The target was an HxlR family transcriptional regulator from Halobacteria.

Target sequence: MAETPDSATETADSSSPGHDCLCPLGGVMDLLSRRYAMQLVCVVDAIGPARYGDIEATFEEVSSSTLSTRLEELVDAGILSREQYDEIPPRVEYELTETGEELGERLEPLLRWAEEIDETELATGQSKER

Starting binder: PSRMYRIAAYLAENGLFDEYIRRLKELADNSDLSSEEKEAIKDFILNLKVYYLMYEKEERRKRQ

All structures and binding effects described here were computed, and only experiments could confirm them.

The first design made the mutation R3P in the binder's first helix. Following this change, the complex was predicted to be more stable. Binder Arg3 had made a backbone hydrogen bond to target Glu119, whereas Pro3 packed against Glu115 and Glu119. Binder Ser2 and Tyr51 also gained contact with target Arg112, and Tyr51 hydrogen-bonded to the backbone of target Leu111. Proline often suits the start of a helix and may have steadied this end. This design became the template for further mutations.

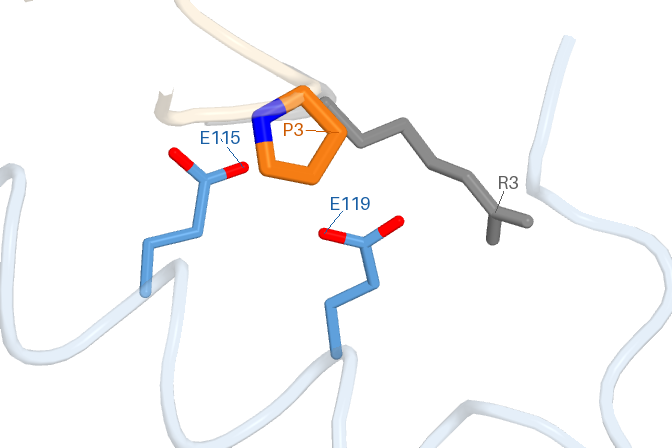
R3P beside target Glu115 and Glu119, with the old side chain gray, the new one orange and target residues blue. Here and below, any dashes link polar atoms that lie close in one sampled model; only those that persist from model to model count as bonds in the text.

Next came Y51F, in the third helix, which I'd call a predicted winner for binding. Removing the hydroxyl cost the hydrogen bonds to target Leu111 and Glu115, but the ring lay against Leu111 and Arg112. This patch seemed to value nonpolar packing above those bonds, perhaps because a partly buried hydroxyl must give up its water. Y51F joined the template.

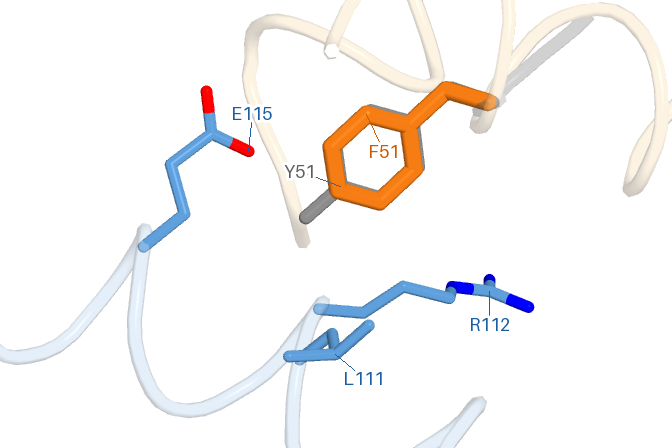
Y51F with target Leu111, Arg112 and Glu115.

As for E39A with L53F, both in the third helix, the binder ended up with weaker predicted binding. Ala39 lost the salt bridge to target Arg35. The larger Phe53 kept leucine's contacts with target Val43 and Ile47 and added Ala46 and Thr58, while binder Asn47 lost its hydrogen bond to target Gln39. The extra packing apparently did not repay the polar losses, though neither mutation was tested alone. The template stayed unchanged.

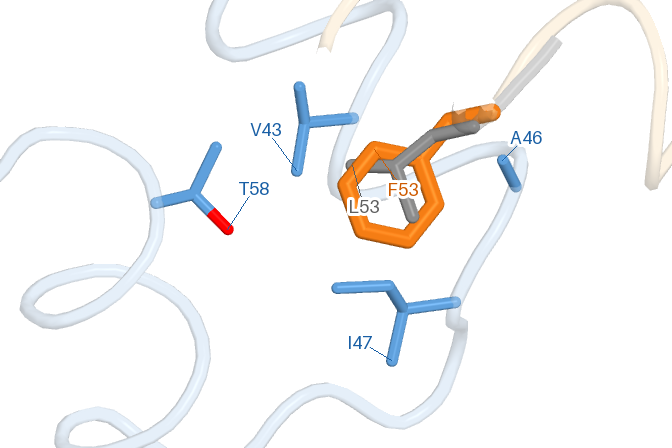
L53F among target Val43, Ala46, Ile47 and Thr58.

Following S2T in the N-terminal loop together with F51I, the modelled complex was far less stable. Binder Ser2 had touched target Arg112 and hydrogen-bonded to Glu115, and binder Phe51 had rested on target Leu111 and Arg112. Neither replacement held a steady contact, and binder Met4 lost its backbone hydrogen bond to target Glu115. The hold on this target helix appeared to loosen, and both mutations were dropped.

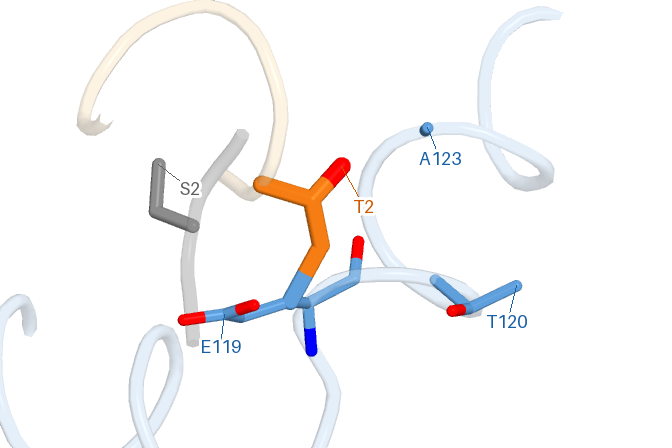
S2T, with the old binder laid onto the new pose, and target Glu119, Thr120 and Ala123.

I'd call the combination of P1N, S2N, K49M and M54E a heavy loser for predicted binding. The binder could not be placed reliably, so its new contacts were unknown. In the template, Lys49 had formed a salt bridge with target Glu60, and binder Met54 had packed against target Cys42, Glu108 and Arg112. Removing a positive charge and adding a negative one near these glutamates was plausibly costly, but no single mutation could be blamed. None was kept.

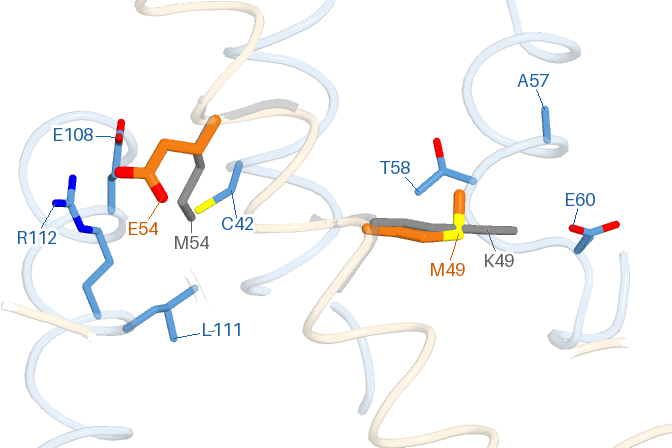
K49M and M54E laid onto the earlier design's pose, with target Cys42, Ala57, Thr58, Glu60, Glu108, Leu111 and Arg112.

With D32A in a loop and F44Y in the third helix, the binder ended up binding better in the prediction. Neither position touched the target steadily, before or after. Elsewhere, binder Phe51 gained contact with target Glu115 as binder Pro3 lost it, and binder Met54 reached target Leu111. The benefit was presumably indirect, and both mutations entered the template.

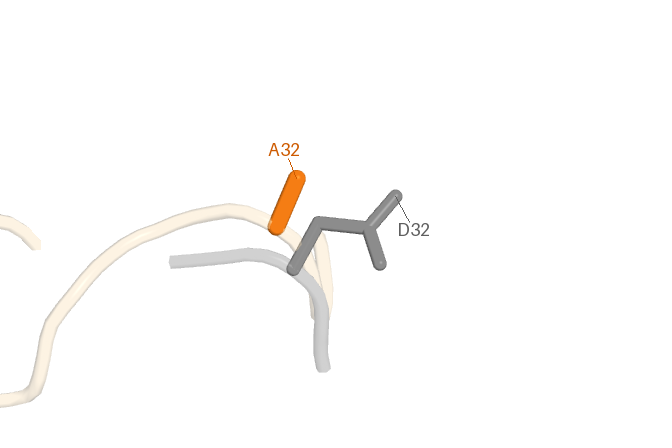
D32A, with no target residue close enough to draw.

Following R22Q, in the second helix, the complex was predicted to be about equally stable. Neither arginine nor glutamine engaged the target, which suggested that this charge mattered little. The template kept Arg22.

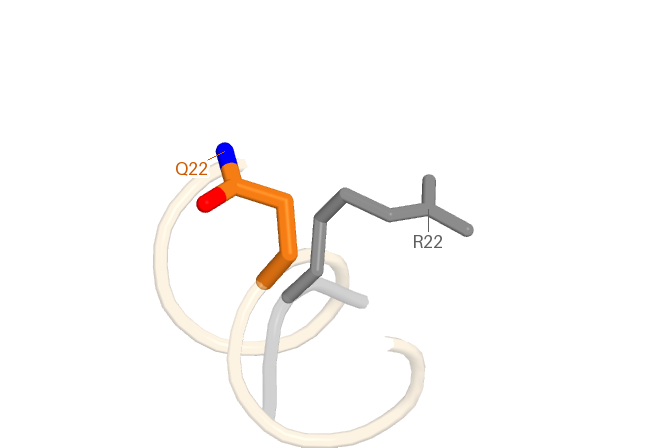
R22Q, with no target residue near enough to show.

I'd call F51I, this time alone, a loser for predicted binding by a wide margin. Phe51 had packed against target Leu111, Arg112 and Glu115, but isoleucine only grazed Glu115. Binder Ser2, Asn47 and Met54 also lost contacts with target Arg112, Gln39 and Cys42, respectively. Being hydrophobic was evidently not enough, as the short, branched side chain probably lacked the ring's reach and flat face. Phe51 stayed.

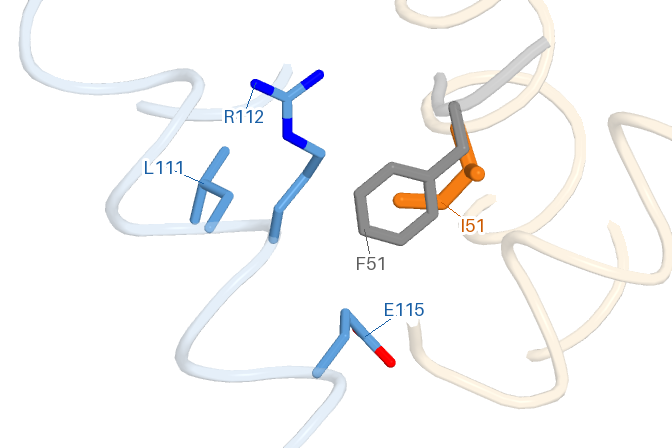
F51I with target Leu111, Arg112 and Glu115.

As for F17H, in the second helix, the binder was expected to bind about as well as before. Neither ring made a lasting contact with the target, and the mutation was not carried forward.

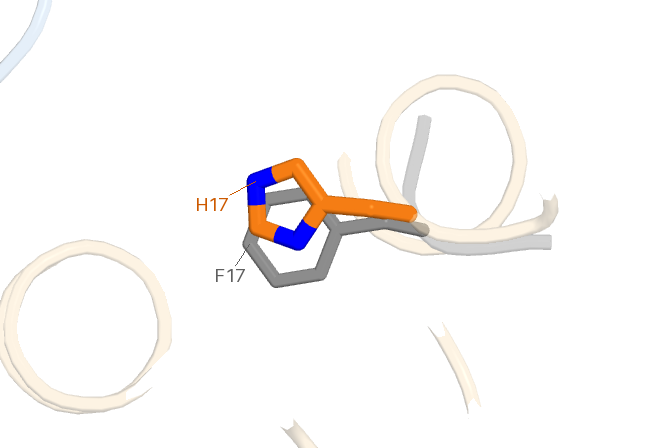
F17H, with no target residue within drawing range.

Following K42N, in the third helix, the computed stability of the complex was about the same. Asn42 still lay against target Glu61 but lost lysine's salt bridge to it. That ion pair seemed dispensable, as can happen when water competes for both charges. This design did not replace the template.

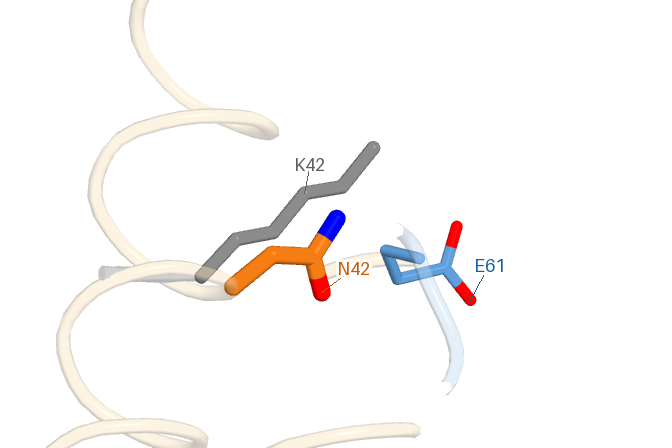
K42N beside target Glu61.

I'd call K49Y a major loser for modelled binding. Lys49 had hydrogen-bonded to the backbone of target Ala57 and Thr58, packed against Thr58 and paired with Glu60. Tyrosine kept only the packing, and binder Leu53 lost touch with target Ile47. A bulky neutral ring apparently could not replace an ammonium group that served several partners at once, so Lys49 remained.

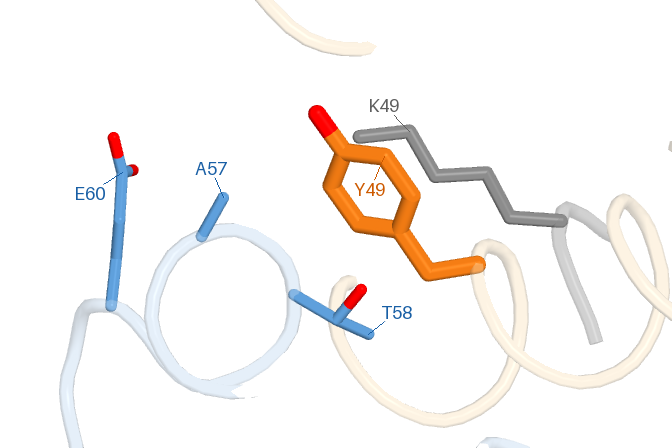
K49Y with target Ala57, Thr58 and Glu60.

As for K49Q, the binder ended up with far weaker predicted binding. Glutamine is flexible and can donate hydrogen bonds, yet it too kept only the packing against target Thr58. This argued that lysine's charge and reach were what both replacements lacked, and that tyrosine's bulk was not the main problem. The template was unchanged.

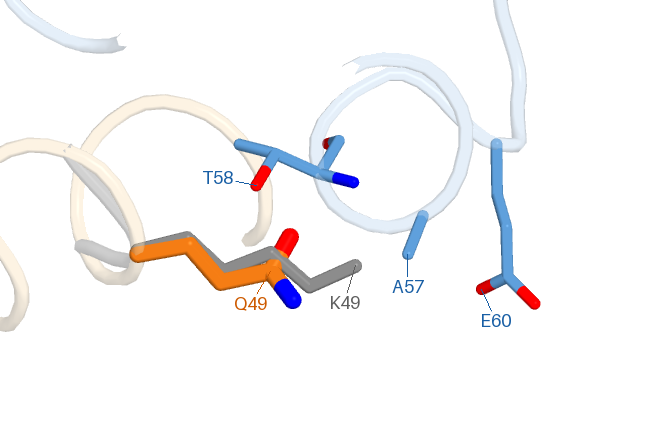
K49Q with target Ala57, Thr58 and Glu60.

Following F51Y, which restored the starting residue, the modelled complex was less stable. Tyr51 regained its hydrogen bonds to target Glu115 and the Leu111 backbone, but packed only against Arg112, and binder Met54 lost contact with target Leu111. Again, packing seemed worth more here than hydrogen bonding, and Phe51 was retained.

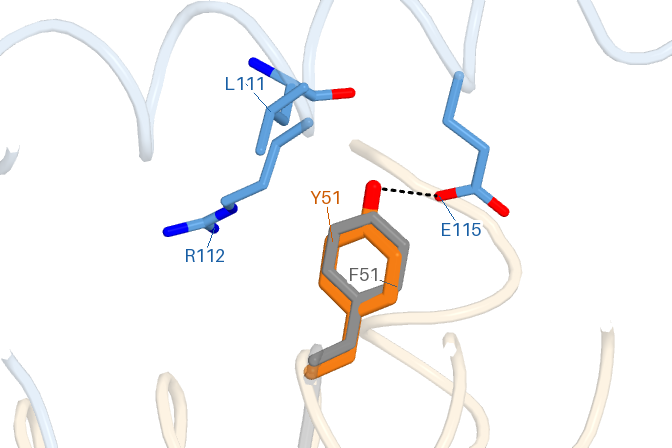
F51Y with target Leu111, Arg112 and Glu115.

The next design combined D29N in the second helix with K38R, K42N and E56L in the third, and I'd call it a predicted winner. Only position 42 touched the target, again keeping its packing against target Glu61 without the salt bridge. K42N alone had been neutral, so the gain presumably involved the other mutations, though the contacts did not explain how. All four entered the template.

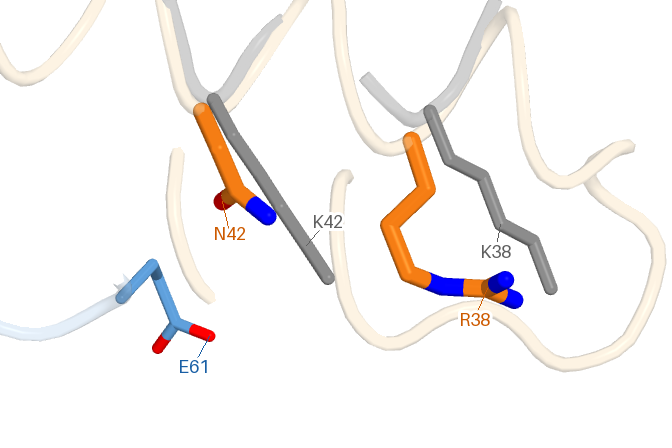
K42N and K38R, shown with target Glu61.

As for I7L in the first helix and D18E in the second, predicted binding ended up much as before. Both were conservative swaps at positions with no steady target contact, and neither was kept.

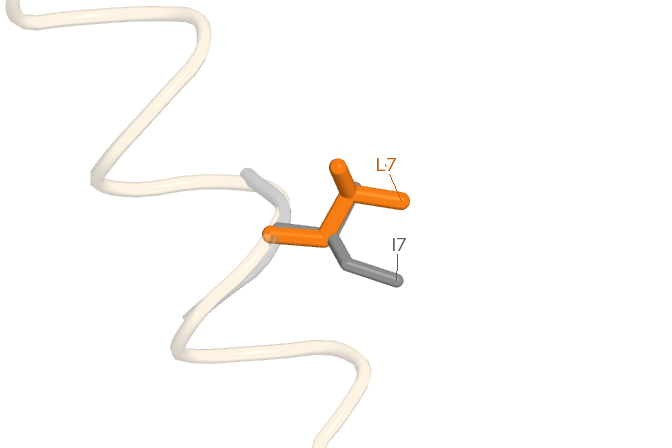
I7L, with no target residue close enough to draw.

Following R6E in the first helix, paired with D18E, the complex was computed to be about as stable as the template's. Neither position engaged the target before or after. The charge reversal appeared to be tolerated, although binder Pro3 lost contact with target Glu119. The template stayed as it was.

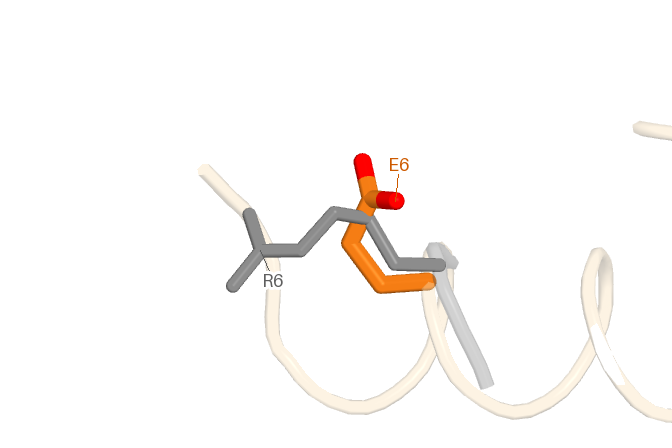
R6E, with no target residue near enough to show.

The best design overall carried R3P, D29N, D32A, K38R, K42N, F44Y, Y51F and E56L. It had a confidently modelled interface and was predicted to bind far better than the starting binder.

Final binder: PSPMYRIAAYLAENGLFDEYIRRLKELANNSALSSEEREAINDYILNLKVFYLMYLKEERRKRQ

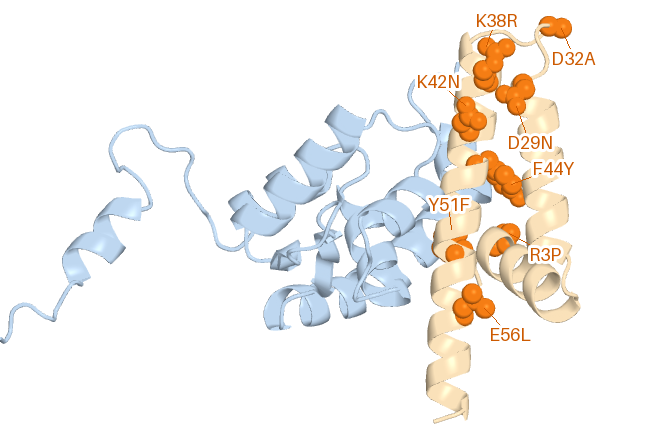
The whole final complex, with the target pale blue, the binder pale orange and side chains that differ from the start as orange spheres.

The predictions favored a binder whose third helix carried most of the interface, with the clearest demands at positions 49 and 51. Position 49 needed lysine, whose long, positive side chain reached target Glu60 and the backbone of Ala57 and Thr58. Position 51 did best with phenylalanine, a nonpolar ring lying against target Leu111, Arg112 and Glu115.

Around them, binder Leu46, Val50, Leu53 and Met54 supplied hydrophobic packing, binder Glu39 and Asp43 paired with target Arg35, and binder Lys25 and Lys57 paired with target Glu60 and Asp45, although none of these was tested singly. At the binder's N-terminus, proline was favored over arginine at position 3, between the hydrogen bonds from Ser2 and Met4 to target Glu115. The predictions argued against tyrosine or glutamine at 49 and against isoleucine or, less strongly, tyrosine at 51. With less certainty, since they came only in combinations, they also discouraged replacing Ser2, removing the charge at 39, enlarging 53 or placing an acid at 54.